Engineer: The target is a nuclear transport factor 2 family protein from Bacteroidota; the sequence may be one domain of it.
Target sequence: MATNTHLLKKISEEFAKGNLEFSRDYLADDVKWSILGNDTIIGKEQVLEVSKMLQLQSFPVITIKNVVSEGDFVIVESTGEAKTKNGKPYNQTYCDVFWFNNENLQEITTYLDTVLIKEALADS
Starting binder sequence: GDKVFSFSALVDAFQIDYGVADIAEFVRFFLKFMKENTDKSFDDLSEEELQELFDEALEEYDRLNQ

Predicted complex (target, then binder):
């Protein structure tokens, strides 16, 4: 039962190192990443490329709050802490839903507070 | 080190730090930009090379979306 949670953790660790090779075997070819308020990113290569771009990010600082798994789903609740370019605090809460199909990551859905983003952009 | 990878962090990095409102559109733009400006795959780029290409792509994207 914890196999998908362990796999997700390993994928995340390797992405944090910039290593795409491990994750290529565990992403579905037609994986989807849906982000609230944005168009969906579709395809293994697009998701891998986005994940590589994460190497460039210096914020937010992420804290995992809760990880829950049931069936083929893993749900991660987390918070992000950062400062805007004007030095104001930015504190976000996220919910990421991961759906696995035969131990391949098939769908990722990200929920977050879009009002906080709009407010942070208004300050810059 | 002990960086935590999060798909959610990408949203904030793109929108707050880089000022990219439409992430999917930028991802498609950057893929094309990469193919036009380097022979290397993402796997083969150093972090410094990726940063330079990303900065150039972001400048061009911003010009096109004034």
């Amino acid at each position: 039962m914890a196999t998908n949670t362990h796999l997700l953790k390993k994928i995340s660790e390797e992405f944090a190192k910039g290593n795409l090779e491990f994750s290529r075997d565990y992403l579905a070819d037609d994986v989807k990443w849906s982000i609230l308020g944005n168009d969906t990113i579709i395809g293994k290569e697009q998701v891998l490329e986005v994940s590589k771009m994460l190497q460039l990010q210096s914020f937010p600082v992420i804290t995992i709050k809760n990880v829950v798994s049931e069936g083929d789903f893993v749900i991660v609740e987390s918070t992000g802490e950062a400062k805007t370019k004007n030095g104001k605090p930015y504190n976000q809460t996220y919910c990421d839903v991961f759906w696995f199909n035969n131990e391949n990551l098939q769908e990722i859905t990200t929920y977050l507070d879009t009002v906080l983003i709009k407010e942070a952009l208004a300050d810059s | 080190g002990d960086k935590v990878f999060s798909f959610s962090a990408l949203v904030d990095a793109f929108q707050i730090d880089y000022g990219v409102a439409d992430i999917a559109e930028f991802v498609r733009f950057f893929l094309k930009f990469m193919k036009e400006n380097t022979d290397k795959s993402f796997d083969d780029l150093s972090e410094e090379e990726l940063q330079e290409l990303f900065d150039e792509a972001l400048e061009e994207y911003d010009r096109l979306n004034q």
Structures and outcomes here are computed, not measured: each reported effect rests on how a structure prediction model scores the interface.
The first design is Phe30Val + Leu31Met, both in the binder's second helix. In the start, Phe30 lies against the target's Met53 and Leu31 against its Glu49. What happens?

Analyst: Computed binding stays about where it was, so the start remains the running best. Val30 still reaches Met53, and Met31 still reaches Glu49. The likely reason is that one greasy side chain replaces another at both places, leaving the character of the contact unchanged.

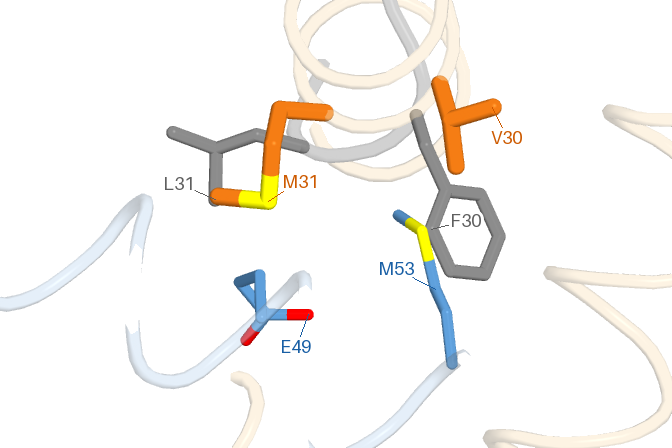
Close-up of Leu31Met and Phe30Val with the target's Glu49 and Met53; old side chains are gray, new ones orange and target residues blue. Only one of the repeated predictions is pictured each time, with dashes for its possible hydrogen bonds; the text counts only contacts that most of the models share.

Engineer: Next, Leu50Met in the third helix. Leu50 sits on the target's Lys52 and Leu56. Does a longer, more flexible side chain matter?

Analyst: Not noticeably: predicted binding is neither stronger nor weaker, and the edit is not kept. Met50 holds both contacts and adds the target's Met53. Both side chains are nonpolar and similar in size, which probably explains the small effect.

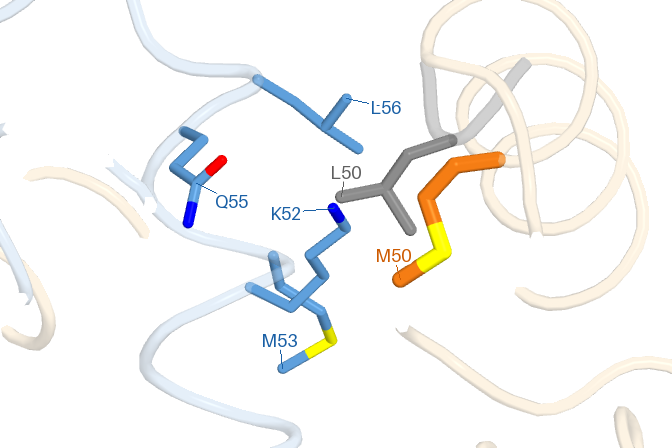
Close-up of Leu50Met with the target's Lys52, Met53, Gln55 and Leu56.

Engineer: Then Arg28Lys + Gln51Glu. Arg28, in helix 2, only grazes the target's Gln46, while Gln51, in helix 3, rests on Leu56.

Analyst: The model sees no real difference, and the start stays in place. Lys28 has the same faint contact with Gln46, and Glu51 keeps only a light touch on Leu56. Arginine to lysine preserves the positive charge. The glutamate adds a negative charge beside a greasy leucine, yet this contact seems too minor for that to count.

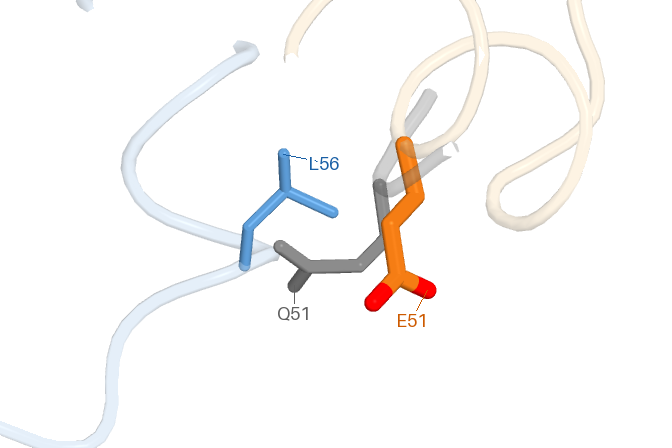
Close-up of Gln51Glu with the target's Leu56.

Engineer: What about Val27Ile, in the middle of helix 2? Val27 touches the target's Val50.

Analyst: It is predicted neither to improve nor to impair binding, so valine stays. Ile27 keeps Val50 and also reaches Met53. One extra carbon buys a little more greasy contact, apparently too little to register.

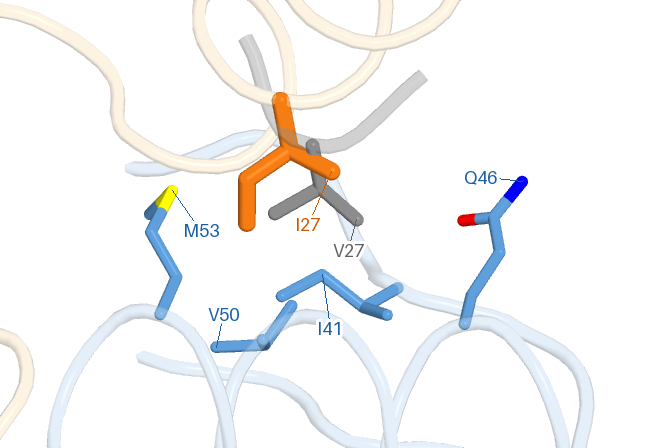
Close-up of Val27Ile with the target's Ile41, Gln46, Val50 and Met53.

Engineer: The next design is Leu45Val + Glu47Asp. Leu45 is in the loop before helix 3 and has no steady contact with the target. Glu47, at the start of that helix, brushes Gln55 and Leu56.

Analyst: Computed binding holds level, and neither edit is carried forward. Val45 remains clear of the target, and Asp47 now rests against Leu56. Both edits are conservative, one greasy for greasy and one acid for acid, at places that offer the target little to begin with.

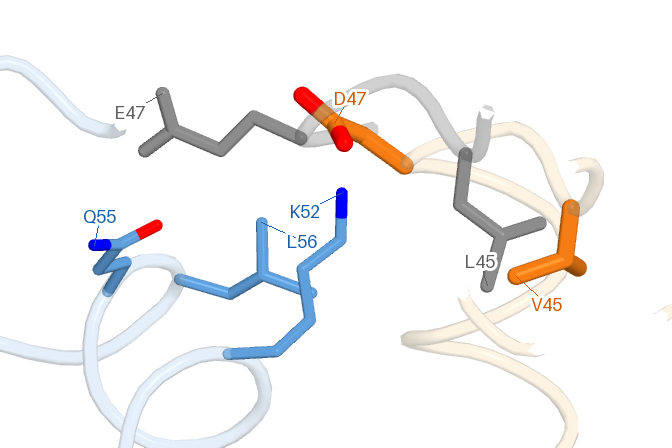
Close-up of Glu47Asp and Leu45Val with the target's Lys52, Gln55 and Leu56.

Engineer: Back to position 30, now with Phe30Leu alone. The phenylalanine's partner is the target's Met53.

Analyst: The design is about as likely to bind as the running best, by the model, so the start stands. Leu30 keeps the Met53 contact. As with valine, a nonpolar side chain without a ring seems to serve equally well here.

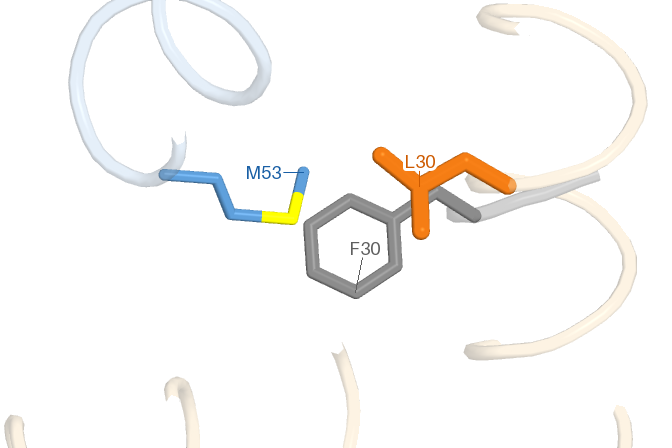
Close-up of Phe30Leu with the target's Met53.

Engineer: Now Gln15His in the first helix. Gln15 lies against the target's Ile117. Does an aromatic, still polar, side chain change the picture?

Analyst: No clear change is expected in either direction, and glutamine is retained. His15 meets the same Ile117. Both side chains are polar and uncharged or nearly so, and against a greasy isoleucine they may simply be interchangeable.

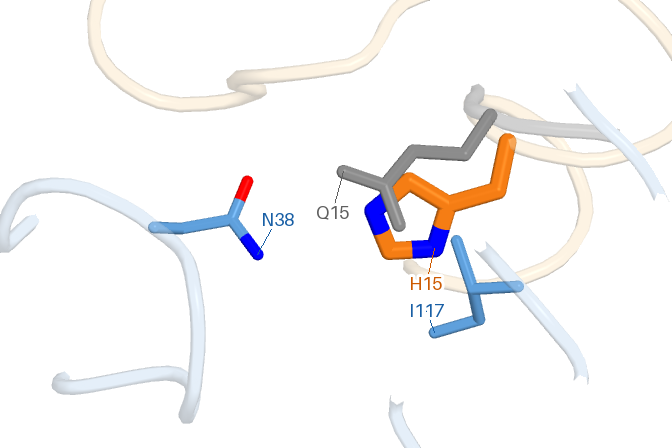
Close-up of Gln15His with the target's Asn38 and Ile117.

Engineer: Consider Leu31Asn + Glu47Asp. Leu31 leans on the target's Glu49, and Glu47 grazes Gln55 and Leu56.

Analyst: Predicted binding comes out level again, and the running best is unchanged. The contacts do become more polar: Asn31 forms a hydrogen bond to Glu49, and Asp47 forms a salt bridge with the target's Lys52. A likely reading is that polar contacts near the edge, where water competes, add little.

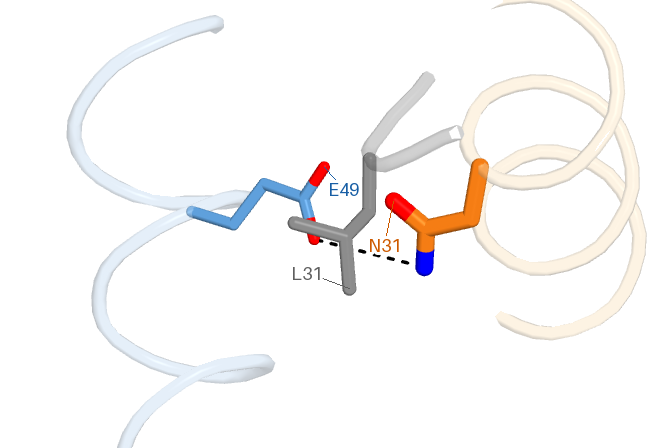
Close-up of Leu31Asn with the target's Glu49.

Engineer: Asp43Leu gives up a charge. Asp43, in the loop before helix 3, forms a salt bridge with the target's Arg24 but also sits near Glu21, which is negative like itself.

Analyst: Computed binding barely moves, and aspartate stays. Leu43 only skims Arg24. The edit removes an attraction and a repulsion together, so the two losses may roughly cancel.

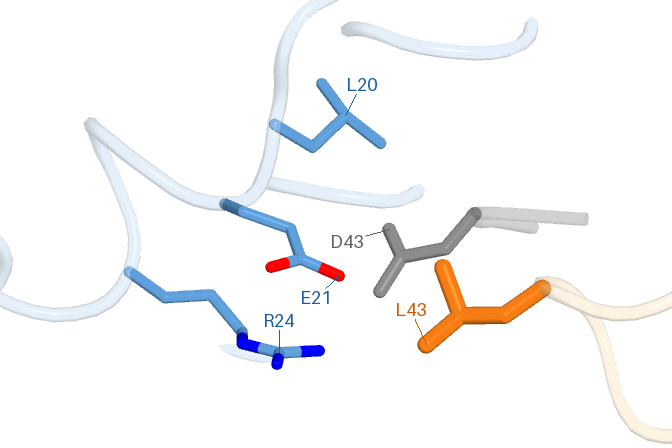
Close-up of Asp43Leu with the target's Leu20, Glu21 and Arg24.

Engineer: Next is Ile16Gln in helix 1. Ile16 is surrounded by the target's Phe59, Tyr90 and Ile117, so this puts a polar group in a greasy setting.

Analyst: The model rates it on a par with the start, which therefore remains the running best. Gln16 gives up Phe59 and Ile117 but stays on Tyr90 and gains a hydrogen bond to it. That new bond plausibly makes up for the lost greasy contact.

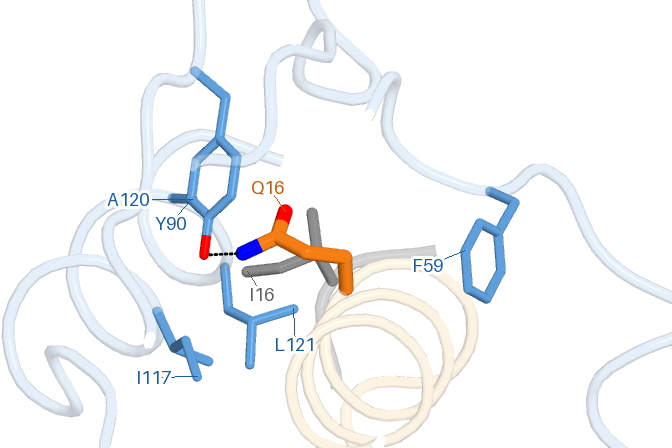
Close-up of Ile16Gln with the target's Phe59, Tyr90, Ile117, Ala120 and Leu121.

Engineer: Asp17Gly + Leu31Ile comes next. Asp17, near the end of helix 1, makes a hydrogen bond to the target's Lys85 through its backbone. Leu31 touches Glu49.

Analyst: This pair is expected neither to help nor to hurt, and it is dropped. Gly17 loses the backbone bond and is left with faint contact to Phe59 and Lys85. Ile31 covers both Gln46 and Glu49. Since the edits came together, a small loss at one could be hidden by a small gain at the other.

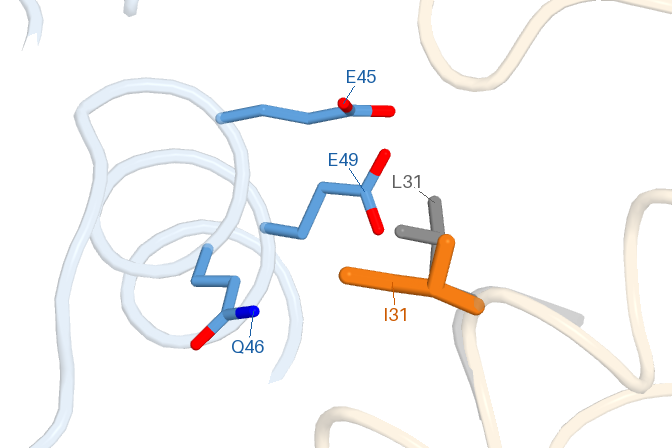
Close-up of Leu31Ile with the target's Glu45, Gln46 and Glu49.

Engineer: Phe30Ala is a harsher test of position 30, cutting the side chain that meets Met53 down to a stub.

Analyst: Even so, computed binding is about the same, and phenylalanine stays in the running best. Ala30 has no steady contact with the target. Nearby, the binder's Met34 picks up Met53, and its Lys35 forms a salt bridge with Glu49. Those neighbors may compensate; in any case, the model does not depend on a large side chain at 30.

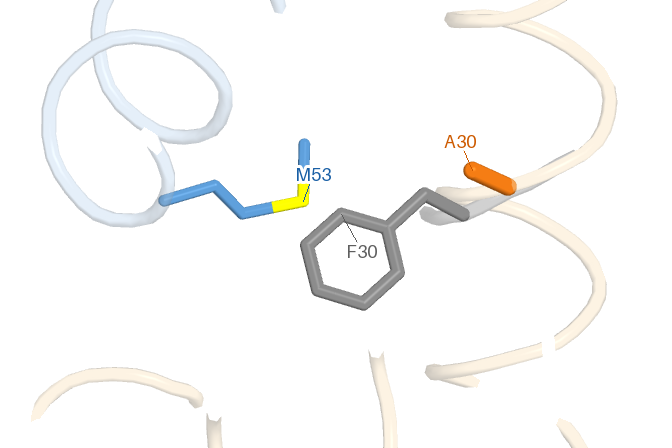
Close-up of Phe30Ala with the target's Met53.

Engineer: Ala13Asn moves to helix 1. Ala13 comes only slightly near the target's Gln57 and Phe59. What does a polar side chain do there?

Analyst: Computed binding goes up, a plain gain, and Ala13Asn becomes the running best. Asn13 now rests against the target's Pro60. The whole binder also shifts in its predicted position, with contacts changing along the first helix, so the gain can't be tied to that one contact. Asparagine's larger, polar side chain may suit this stretch better than alanine's methyl group.

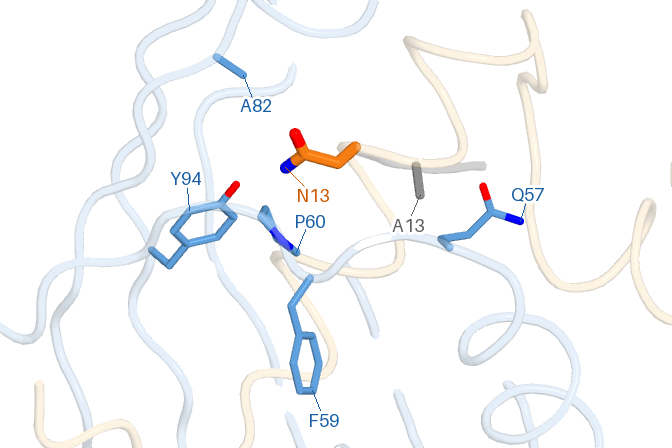
Close-up of Ala13Asn with the target's Gln57, Phe59, Pro60, Ala82 and Tyr94.

Engineer: With Asn13 in place, the neighbor is tried as Phe14Trp. Phe14 touches the target's Met53, Leu54 and Gln57.

Analyst: No meaningful shift in predicted binding, so the running best keeps Phe14. Trp14 still contacts Met53 and Gln57 but lets go of Leu54. One large aromatic stands in for another, and the extra size seems to bring no advantage.

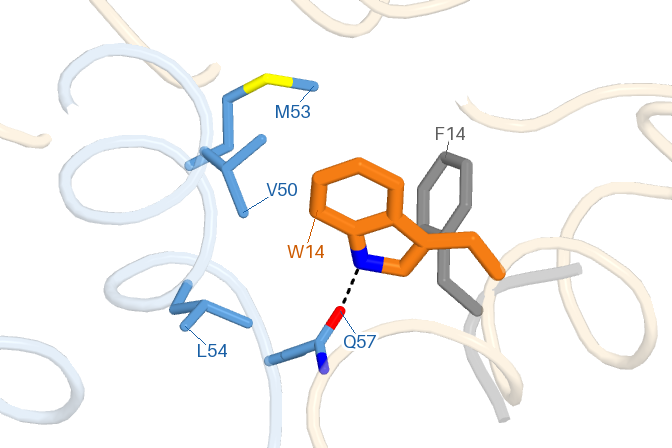
Close-up of Phe14Trp with the target's Val50, Met53, Leu54 and Gln57.

Engineer: Now Asp12Ser + Asp17Glu, both in helix 1. Asp12 hydrogen-bonds to the target's Tyr90 and Tyr94 and also touches Leu112 and Ile117. Asp17 has its backbone bond to Lys85.

Analyst: The pair is predicted to improve binding clearly, and both edits are carried forward. Ser12 keeps the hydrogen bonds to Tyr90 and Tyr94 without a negative charge. Glu17 reaches Gln57, and its side chain hydrogen-bonds to the backbone of Ser58. A plausible reason is that a charge is no longer held among greasy and aromatic residues at 12, but the longer acid at 17 could matter as much. Nothing here separates them.

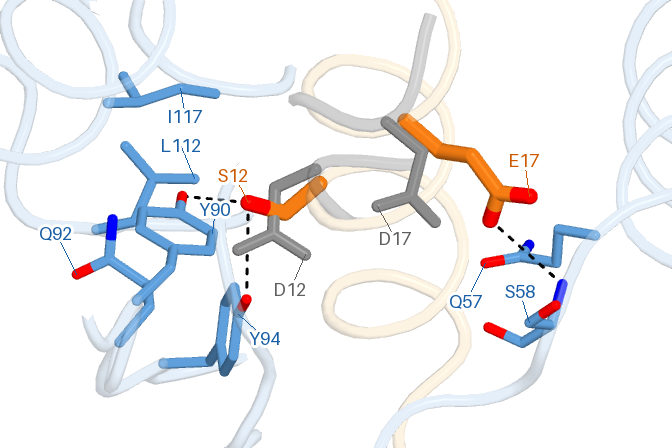
Close-up of Asp12Ser and Asp17Glu with the target's Gln57, Ser58, Tyr90, Gln92, Tyr94, Leu112 and Ile117.

Engineer: On that background, Phe5Leu + Arg28Tyr. Phe5, in the loop leading to helix 1, touches the target's Leu8, Lys9 and Ile64. Arg28 now forms a salt bridge with the target's Asp39.

Analyst: The design is neither more nor less likely to bind, by the model, and both old residues stay. Leu5 moves to Ser12 and Phe15 of the target, with a backbone hydrogen bond to Ser12. Tyr28 has no steady contact, so the salt bridge is gone. Leucine is still greasy, which may be enough at 5, though an effect at one position could be masking an effect at the other.

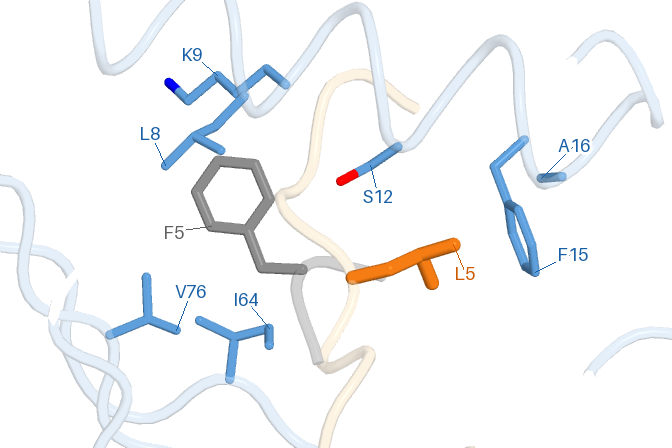
Close-up of Phe5Leu with the target's Leu8, Lys9, Ser12, Phe15, Ala16, Ile64 and Val76.

Engineer: Position 27 returns as Val27Tyr. In the running best, Val27 touches the target's Val50 and Met53.

Analyst: Predicted binding is much stronger, and Val27Tyr joins the running best. Tyr27 keeps Val50 and Met53, spreads onto Gln46 and Glu49, and hydrogen-bonds to Glu49. The likely reason is that tyrosine pairs a broad aromatic ring for the greasy residues with a hydroxyl for the acid. Isoleucine, tried earlier on the starting background, offered only slightly more grease and no polar group.

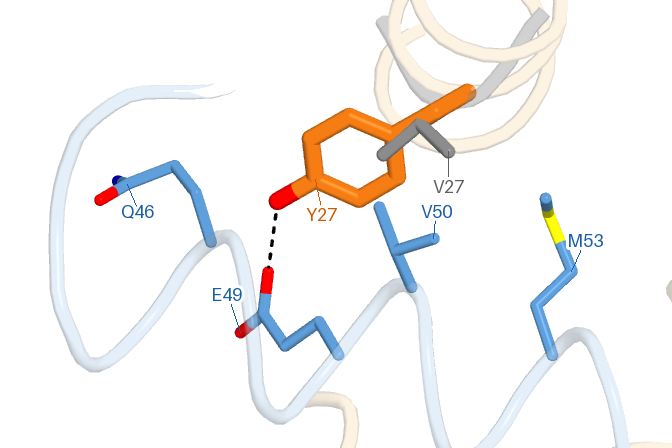
Close-up of Val27Tyr with the target's Gln46, Glu49, Val50 and Met53.

Engineer: Asp2Asn + Ala9Gly follows. Asp2, near the start of the chain, has no steady contact with the target. Ala9, in helix 1, sits on Ile62 and Tyr94.

Analyst: Computed binding goes up again, plainly though less dramatically, and both edits are kept. The contacts don't explain it. Asn2 still touches nothing steadily, and Gly9 comes only lightly near Pro60, Ile62 and Tyr94. Glycine usually makes a helix more flexible, which would not be an obvious benefit. Small rearrangements appear nearby, such as the binder's Lys3 meeting Phe59, but the gain can't be assigned to either edit.

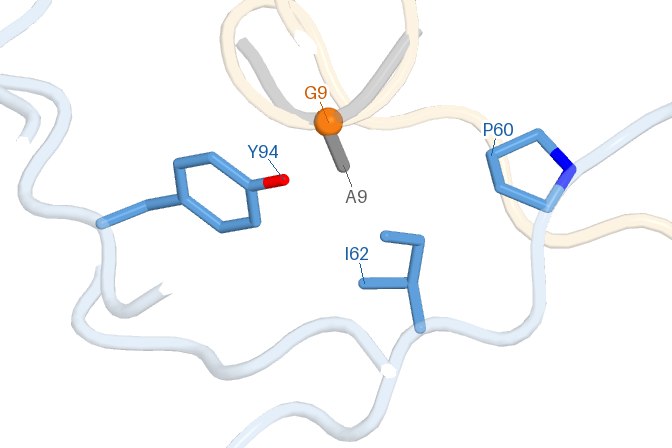
Close-up of Ala9Gly with the target's Pro60, Ile62 and Tyr94.

Engineer: Then Ala21Tyr + Phe54Trp. Ala21, in the loop between helices 1 and 2, is only slightly in contact with the target's Gly37, Asn38 and Leu121. Phe54, in helix 3, covers Met53 and Leu56.

Analyst: This one is expected to hurt, by a plain margin, and the running best stays as it was. Yet Tyr21 gains contacts with Gly37, Ile117, Lys118 and Leu121, plus a backbone hydrogen bond to Asn38. Trp54 keeps Met53 and trades Leu56 for Gln57. Elsewhere, hydrogen bonds to Gln57 from Asn13 and from the backbone of Leu10 disappear. Perhaps the added bulk disturbs the fit of helix 1, but the two edits were not tried apart, so which one is responsible is unknown.

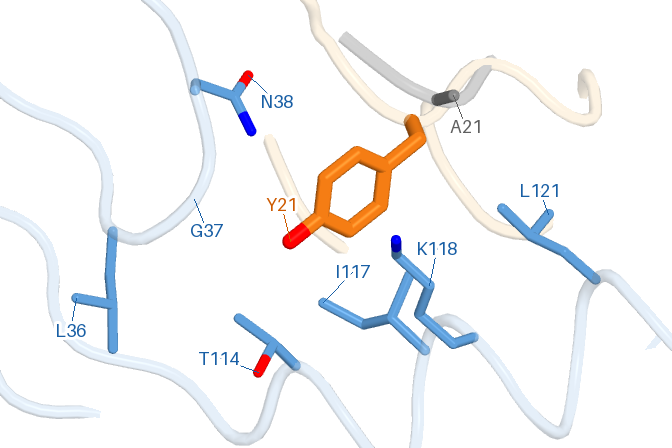
Close-up of Ala21Tyr with the target's Leu36, Gly37, Asn38, Thr114, Ile117, Lys118 and Leu121.

Engineer: Which design is the overall best, and what does it carry?

Analyst: It is the one with Asp2Asn, Ala9Gly, Asp12Ser, Ala13Asn, Asp17Glu and Val27Tyr, and its computed binding is far above the start's.
Best binder sequence: GNKVFSFSGLVSNFQIEYGVADIAEFYRFFLKFMKENTDKSFDDLSEEELQELFDEALEEYDRLNQ

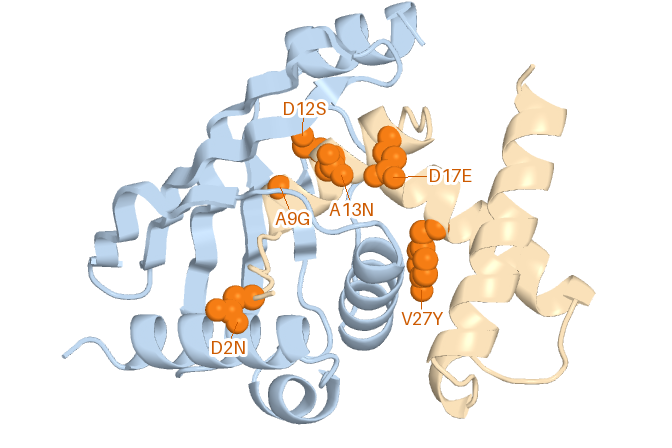
The whole complex, with the target in pale blue, the binder in pale orange and the side chains that differ from the start as orange spheres.

Engineer: So what does this target want from a binder, and what should be avoided?

Analyst: The predictions favor spending effort on helix 1 and on the middle of helix 2.

Position 27 gives the clearest lesson. It faces Gln46, Glu49, Val50 and Met53, a patch that is part greasy and part polar. The model favors a large aromatic side chain that can also hydrogen-bond, as tyrosine does; a slightly larger greasy one made no difference on the earlier background.

In helix 1, asparagine is favored over alanine at 13, where it ends up touching Pro60 and hydrogen-bonding to Gln57. At 12, a small polar residue that keeps the bonds to Tyr90 and Tyr94 appears in the better design, and so does a glutamate at 17 that reaches the backbone of Ser58. Those two came together, so treat them as a pair. The same caution applies to glycine at 9 and asparagine at 2.

Phe7 and Val11 fill the greasy area around the target's Trp33. That suggests nonpolar side chains belong there, although neither position was varied.

Other contacts look forgiving. Position 30 accepts valine, leucine or even alanine, and position 31 accepts greasy residues or asparagine, with the caveat that several of these came with a second edit. Single swaps at 14, 15, 16, 43 and 50 also left the prediction level. A contact seen in the model is therefore not proof that it matters.

What to avoid is less certain. The predictions disfavor tyrosine at 21 together with tryptophan at 54, even though tyrosine gains contacts, so adding bulk simply to touch more of the target is a poor guide. It also seems prudent to preserve the hydrogen bonds to Gln57, which vanished in that weaker-scoring design, though their loss is not shown to be the cause.